# A nanobody against a flavodoxin-like protein: design review

The starting design is a 126-residue nanobody directed at a flavodoxin-like domain-containing protein from Candidatus Kryptonia. The target sequence may represent just one domain of that protein.

Target sequence: MKILLAYFSFTGNTEKVSKLILKCLQESGINCDIFKIEPILKLKYLPWLFLSFIPGLPFPVKNLKLLNLGNYDAIILGSPKWSLSCPPVTYFIRFLKSERLKAKSSLRIFLFITYGGFGEDSYIQKLKKNLEECGFNVPIASKFKRSEIKDGKAIEGINKFCSEILLSLSPSHPNISKS

Starting nanobody: QVQLVESGGGLVQAGGSLRLSCAVSGRITKNNVLGWFRQAPGKEREFVATILVIAGGTLYADSVKGRFTISRDTAKNMVFLQMNSLKIEDTALYYCAVIQLQNWLNGRLNGPDNYWGQGTQVTVSS

This is the structural model for those sequences.
Amino acid sequence: MKILLAYFSFTGNTEKVSKLILKCLQESGINCDIFKIEPILKLKYLPWLFLSFIPGLPFPVKNLKLLNLGNYDAIILGSPKWSLSCPPVTYFIRFLKSERLKAKSSLRIFLFITYGGFGEDSYIQKLKKNLEECGFNVPIASKFKRSEIKDGKAIEGINKFCSEILLSLSPSHPNISKS
Amino acid sequence: QVQLVESGGGLVQAGGSLRLSCAVSGRITKNNVLGWFRQAPGKEREFVATILVIAGGTLYADSVKGRFTISRDTAKNMVFLQMNSLKIEDTALYYCAVIQLQNWLNGRLNGPDNYWGQGTQVTVSS
């Protein structure tokens, strides 16, 4: 069992959630690689804001050639919720689509977003649908409010998300008729 | 070293409710999966509901999702299954189990350090 934890974080909230997930996976004895989605250029707040209003706009990401999707049984993908899209995450999803044939047929993607305002339900459903249209199975998608990440109220929900991922990775019908 | 005793089964009309209990004697560790399984006559044992001890996340079979709830009382070392809106298809022998997470992830329900109860019968009539 090997999991890829991939995330983009601008203000640190998505990174904080990712670190808590990593801790949960490590305490559970799960082998996990981390891929921080890093744009090729570091843009400030306003340029990112303007680009986030262009639907489906990708922004190039470093080091994607280092990833081999065939190594993983699951991907946990973390993104901030921005206006219409998060361009580095859009680019990463296009990379996943382009490499789909190298992935295991059993590969599952677990999705989370971090959000501050409203519209989070629509946003995460669009991301989930995008991944599903690329041919990926997305069994669990979760949302974490940034204020609750900052004050620690999200910790219980983040740990439950990790637990649900781990439980779901078992075969649906284990053979228990053989003694 | 770990023993499991189920209770709370019985006869109930369709649409009714039952609460199953599982008393666990022995140690439960953070990397244990606690769960309920069921076996109808002539069928294979199937997964119903599980809870992971370390972080409390749950997973349900699609056939029971929204109707059944797994929970635990850590102080009393007990696991529960609340069954609502029961259907005739829910008729089965219900087993409680303590499963090592690595065995769960590999589909090895009869693996080392897994423990099973004797089962409690649930019968749903029309």

All structures and outcomes here are predictions from a model, and none has been checked by experiment. Residues are numbered sequentially along each chain, without an antibody numbering scheme.

The nanobody sits across two helical stretches of the target, one around Glu27 and Ser28 and the other from Asn159 to Leu169. In CDR2, Leu52 lies against target Ser163, Leu166 and Leu167, Ile54 meets Glu27, and Ala55 meets Asn159. The backbone of binder Gly57 hydrogen-bonds to Ser163.

Binder Val33, Leu59 and Trp104 also gather around target Leu167, with Trp104 hydrogen-bonding to its backbone and to Ser170. Elsewhere in CDR3, Leu101 rests on target Ser28 and Leu105 on target Leu169.

## CDR2 and CDR3 along the target's C-terminal region

The first mutant carries G57Y, replacing the CDR2 glycine whose backbone bonds to target Ser163. Should the binder carry this replacement, its affinity is predicted to fall, so the starting design remains the baseline.

Tyr57 lies against target Ser163, Glu164 and Leu167, but the hydrogen bond is gone and the nanobody shifts. Contacts form elsewhere, including binder Phe47 with target Pro174, while binder Val33, Leu52 and Ala55 lose touch with Leu167, Ser163 and Asn159, respectively. The ring probably cannot fit without displacing the loop.

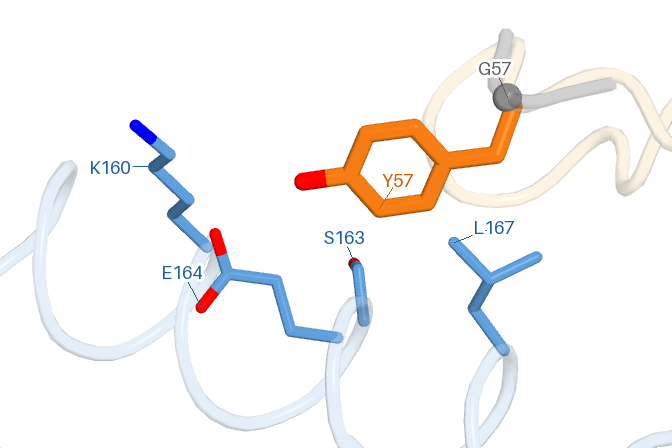
G57Y near target Ser163, Glu164 and Leu167, with the old binder laid onto the new pose, the old side chain in gray, the new one in orange and target residues in blue. Here and below, any dashes link polar atoms that lie close in one sampled model; the text follows the consensus of the predictions, so the two can differ.

In CDR3, G107R replaces a glycine that only grazes target Ser170 and Pro171. For this mutant, computed affinity relative to the baseline falls, and the glycine stays. Arg107 finds no stable partner, although binder Glu44 gains a hydrogen bond to target Ser177. A long, charged side chain may burden the loop while offering nothing in return.

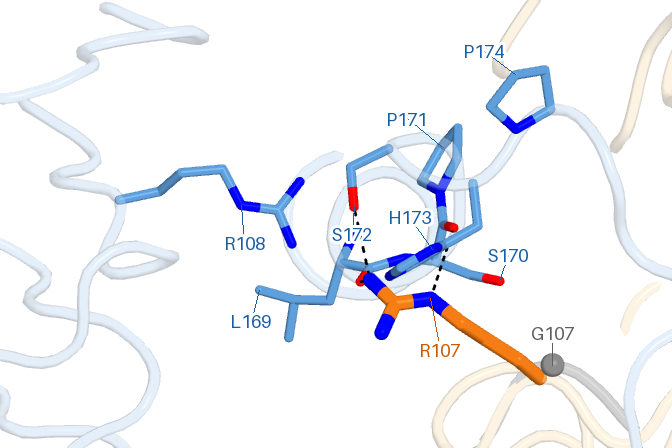
G107R beside the target stretch from Leu169 to Pro174.

The CDR2 replacement I51L alters a residue in marginal contact with target Leu167. Predicted affinity stays about the same, and the baseline is unchanged. Leu51 has no lasting contact with the target, while binder Trp104 picks up target His173. Position 51 appears too peripheral for this exchange to matter.

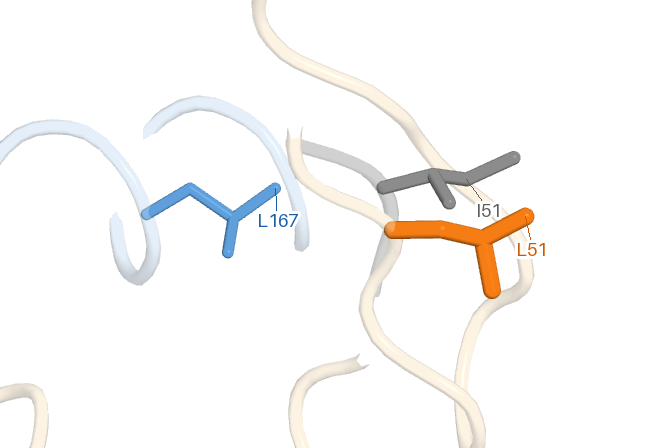
I51L shown with target Leu167.

## The helix bearing target Glu27 and Ser28

I54L moves the branch point of the CDR2 side chain that rests on target Glu27. Modelled binding, given I54L, rises, and this mutant becomes the baseline.

Leu54 makes only light contact with target Cys24, Ser28 and Ser163, while binder Lys30 gains a salt bridge to Glu27. Leucine branches farther from the backbone than isoleucine, which may let the neighboring loops settle more favorably. Its own contacts do not readily explain the gain.

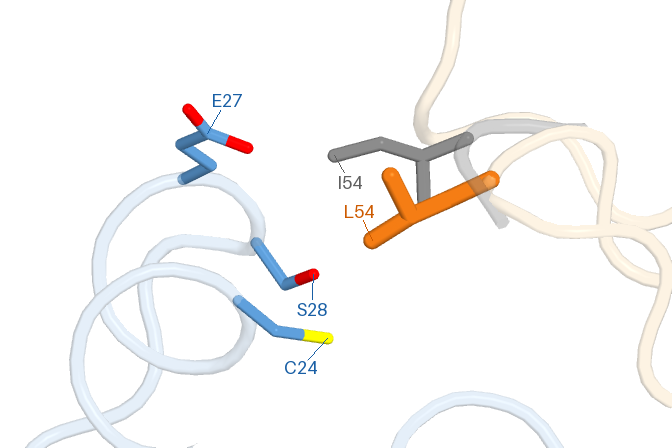
I54L with target Cys24, Glu27 and Ser28.

In this baseline, Asn31 of CDR1 hydrogen-bonds to the backbone of target Glu27, and N31R puts a longer, positively charged residue there. Should the binder carry N31R, its affinity is expected to rise, so the replacement joins I54L in the baseline.

Arg31 keeps the bond and also lies against target Ser28. Binder Leu54 now sits firmly on Glu27 and Ser28, though binder Gln102 loses a hydrogen bond to the Ser28 backbone. Arginine plausibly suits this helix end, where exposed carbonyl oxygens welcome a positive hydrogen-bond donor.

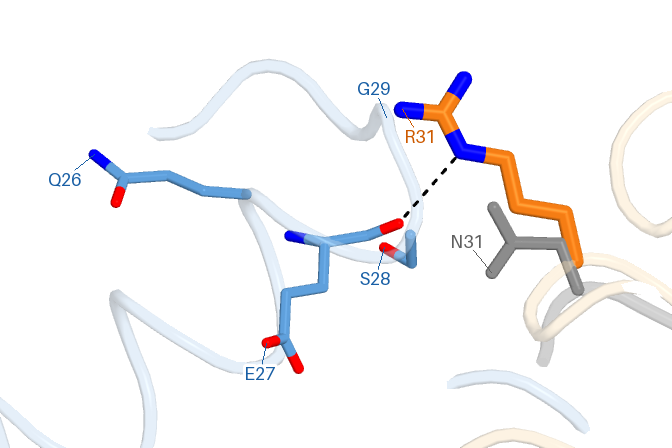
N31R beside target Gln26, Glu27, Ser28 and Gly29.

## CDR2 over target Asn159 to Leu167

L52G removes the binder side chain that covers target Ser163, Leu166 and Leu167. For this mutant, predicted affinity falls far below the baseline, and Leu52 is retained.

Gly52 merely brushes Ser163 and Leu167. Binder Leu54 also loses its packing against target Glu27 and Ser28, along with the backbone hydrogen bond it makes to Ser163 in the baseline. Leu52 therefore seems both to bury a hydrophobic patch and to support the rest of its loop.

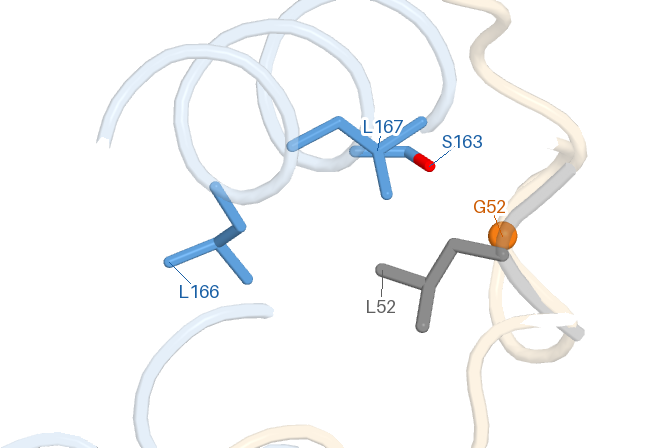
L52G opposite target Ser163, Leu166 and Leu167.

A55L enlarges the small binder residue resting on target Asn159. Predicted affinity goes down sharply, and the replacement is not kept. Leu55 reaches target Cys24, Cys162 and Ser163 as well as Asn159, but the Leu54 backbone bond to Ser163 disappears, and binder Leu105 leaves target Leu169. The added bulk probably props the loop away from the helix, so touching more residues does not mean fitting better.

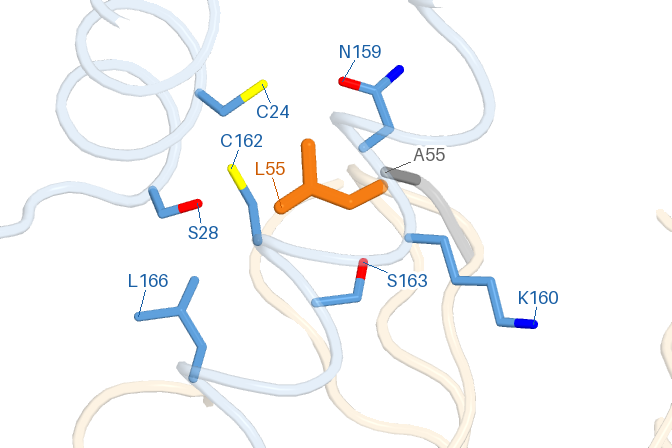
A55L among target Cys24, Asn159, Cys162 and Ser163.

The next mutant combines A55N, at the alanine touching target Asn159, with the reversions R31N and L54I. In the baseline, Arg31 engages target Glu27 and Ser28, while Leu54 contacts Cys24, Glu27, Ser28 and Ser163. Given these replacements, computed binding drops steeply, and the baseline stands.

Asn31 only skims Glu27 and Ser28, and Ile54 keeps just Glu27. Asn55 stays on Asn159 and hydrogen-bonds to Ser163, while binder Gly57 loses its own bond to that serine. Undoing two favorable replacements likely accounts for some of the loss, so the share due to A55N is unknown.

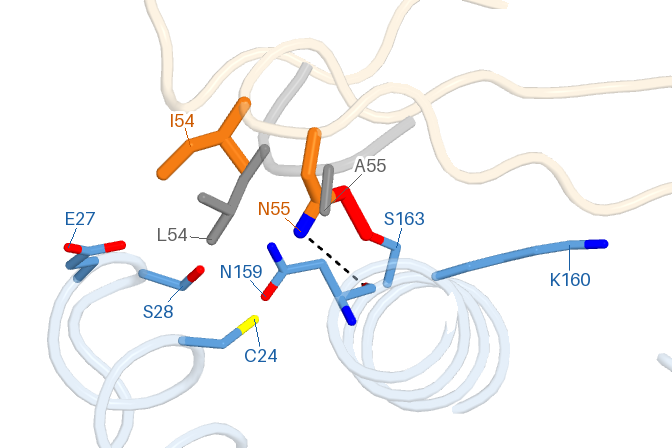
L54I and A55N with target Cys24, Glu27, Ser28, Asn159 and Ser163.

G57M places a flexible side chain on the binder glycine that bonds to target Ser163. Should the binder carry it, affinity is predicted to fall a long way, so Gly57 remains.

Like tyrosine, methionine lies against target Ser163, Glu164 and Leu167 at the expense of the backbone bond. Despite new contacts elsewhere, binder Val33 again loses Leu167 and Leu52 loses Ser163, while Leu54 parts from Glu27. Similar losses with such different side chains suggest that glycine is what lets the loop approach closely.

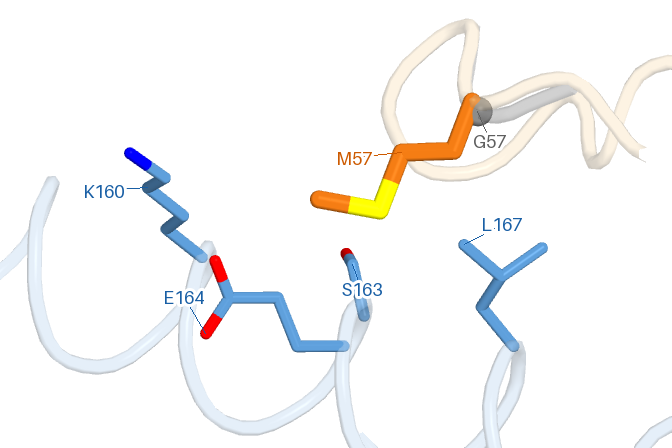
G57M near target Ser163, Glu164 and Leu167, with the old binder laid onto the new pose.

A55P exchanges the binder alanine on target Asn159 for a ring that restricts the backbone. For this mutant, modelled affinity relative to the baseline falls heavily, and the replacement is dropped. Pro55 touches target Asn159 and Lys160, but neighboring Leu54 loses its hold on Glu27, Ser28 and Ser163. Proline probably distorts the turn, disturbing through its geometry what leucine seems to disturb through size.

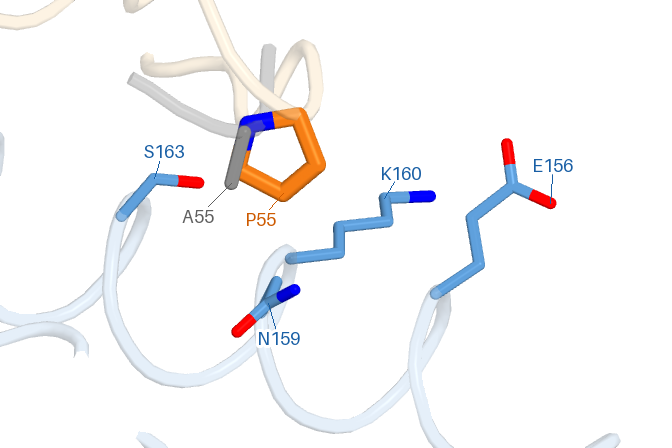
A55P beside target Glu156, Asn159, Lys160 and Ser163.

T50G, G57W and T58I come together in one CDR2 mutant. Beforehand, Thr50 lightly touches target Leu167, Gly57 bonds to Ser163, and Thr58 grazes Glu164 and Leu167. Predicted affinity goes down greatly, and none of the three is kept.

The model cannot place this binder reliably, so there are no new contacts to interpret. A clash from Trp57 would agree with the tyrosine and methionine results, but either threonine replacement could contribute.

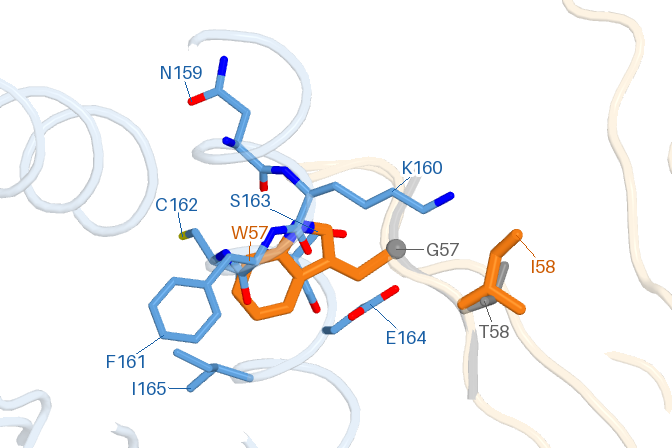
G57W and T58I along target Asn159 to Ile165, with the mutant laid onto the earlier design's pose.

## CDR3 and its neighbors across both helices

L101F puts an aromatic ring in place of the CDR3 leucine resting on target Ser28. Given L101F, predicted binding drops, and Leu101 stays. Phe101 keeps Ser28 and adds target Ile30 and Leu166, yet binder Leu54 loses its backbone bond to Ser163. The ring suits these hydrophobic neighbors chemically, but accommodating it may pull CDR2 out of position.

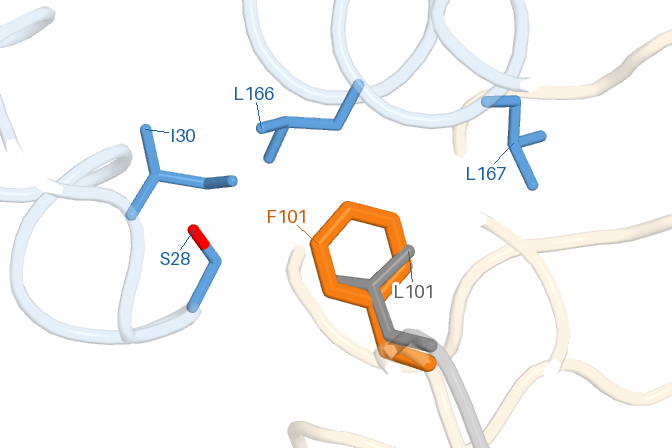
L101F among target Ser28, Ile30, Leu166 and Leu167.

R31Q, L52W and G107D alter all three binder loops. In the baseline, Arg31 engages target Glu27 and Ser28, Leu52 covers Ser163, Leu166 and Leu167, and Gly107 skims Ser170 to Ser172. Should the binder carry this set, its affinity is expected to fall severely, so the baseline holds.

No dependable bound arrangement emerges. Tryptophan may overfill the space at position 52, but its effect cannot be separated from losing the arginine or adding the aspartate.

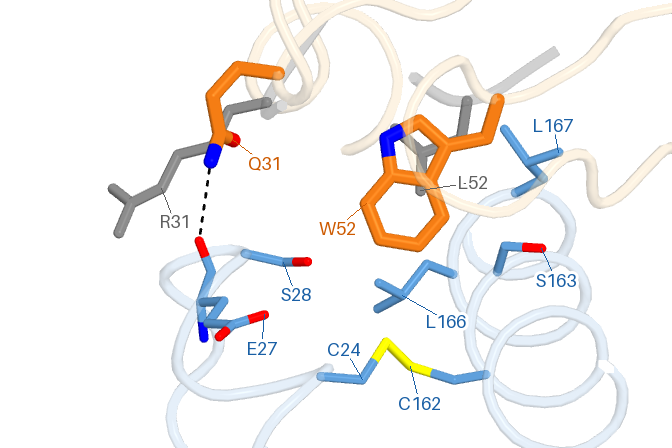
L52W and R31Q with target Glu27, Ser28, Ser163, Leu166 and Leu167.

Another mutant combines A55G, L105I and G107V. Binder Ala55 rests on target Asn159, Leu105 lies against Met1 and Leu169, and Gly107 has only glancing contact with Ser170 to Ser172. For this mutant, computed affinity relative to the baseline rises, and all three replacements are carried forward.

Gly55 lightly touches target Asn159, Lys160 and Ser163. Ile105 keeps Leu169 and trades Met1 for target Ile30, Val107 settles against Pro171 and Ser172, and binder Leu101 moves from Ser28 to Leu166. Better hydrophobic packing by CDR3 is a plausible cause, as is a less crowded CDR2 turn, but no single replacement can be credited.

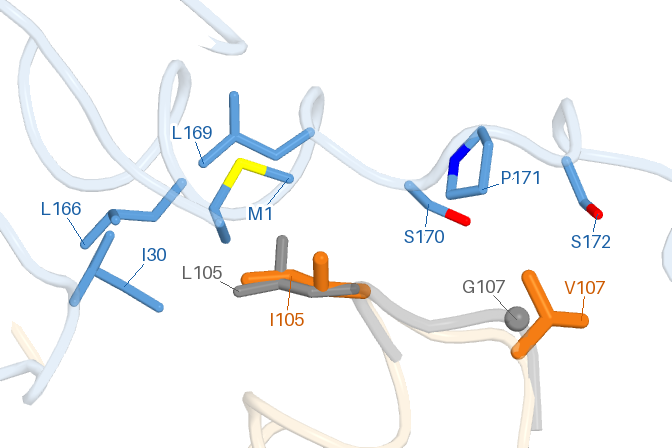
L105I and G107V with target Met1, Ile30, Leu169, Pro171 and Ser172.

I51L recurs on this new baseline, where binder Ile51 still only brushes target Leu167. Predicted affinity stays essentially the same, and isoleucine is retained. Leu51 makes equally faint contact with Leu167, again suggesting a position at the margin of the interface.

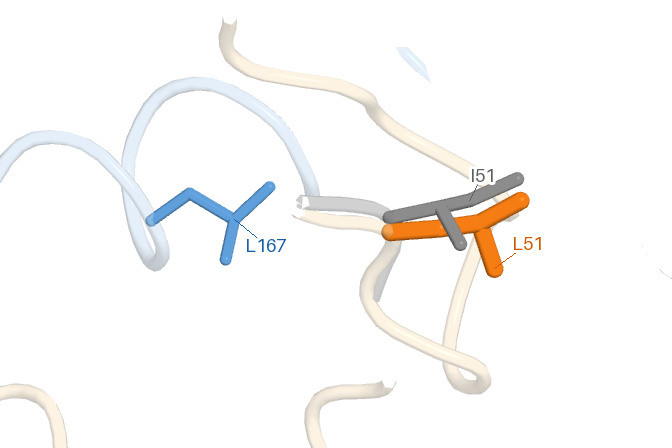
I51L next to target Leu167.

## The interface as a whole

The best design carries N31R, I54L, A55G, L105I and G107V. Its predicted binding is far better than that of the starting design, and its interface is modelled with confidence.

Final nanobody: QVQLVESGGGLVQAGGSLRLSCAVSGRITKRNVLGWFRQAPGKEREFVATILVLGGGTLYADSVKGRFTISRDTAKNMVFLQMNSLKIEDTALYYCAVIQLQNWINVRLNGPDNYWGQGTQVTVSS

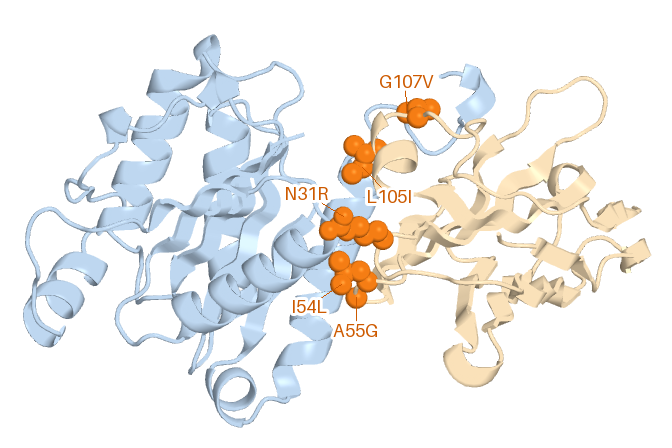
The final complex, with the target in pale blue, the binder in pale orange and side chains that differ from the start as orange spheres.

The predictions favor a binder that surrounds target Leu166 and Leu167 with hydrophobic side chains, here Val33, Leu52, Leu59, Leu101 and Trp104. Leucine is preferred to glycine at 52 and to phenylalanine at 101, while the other three are supported by their contacts alone. The same caveat applies to binder Phe47 on target Pro174, and to binder Phe37 and Leu109 on target Ile176.

Against target Glu27 and Ser28, the predictions favor arginine at binder position 31 and leucine at 54, with Lys30 supplying a salt bridge. Compact, branched side chains at 105 and 107 appear to suit the surface from target Leu169 to Ser172, although they are favored only as a set with Gly55.

Most consistently, the predictions favor a CDR2 close enough for the backbones of Leu54 and Gly57 to hydrogen-bond to target Ser163. That means glycine at binder position 57 and alanine or glycine at 55. They argue against bulk at either position, proline at 55, arginine at 107, and extra packing that comes at the cost of those backbone bonds.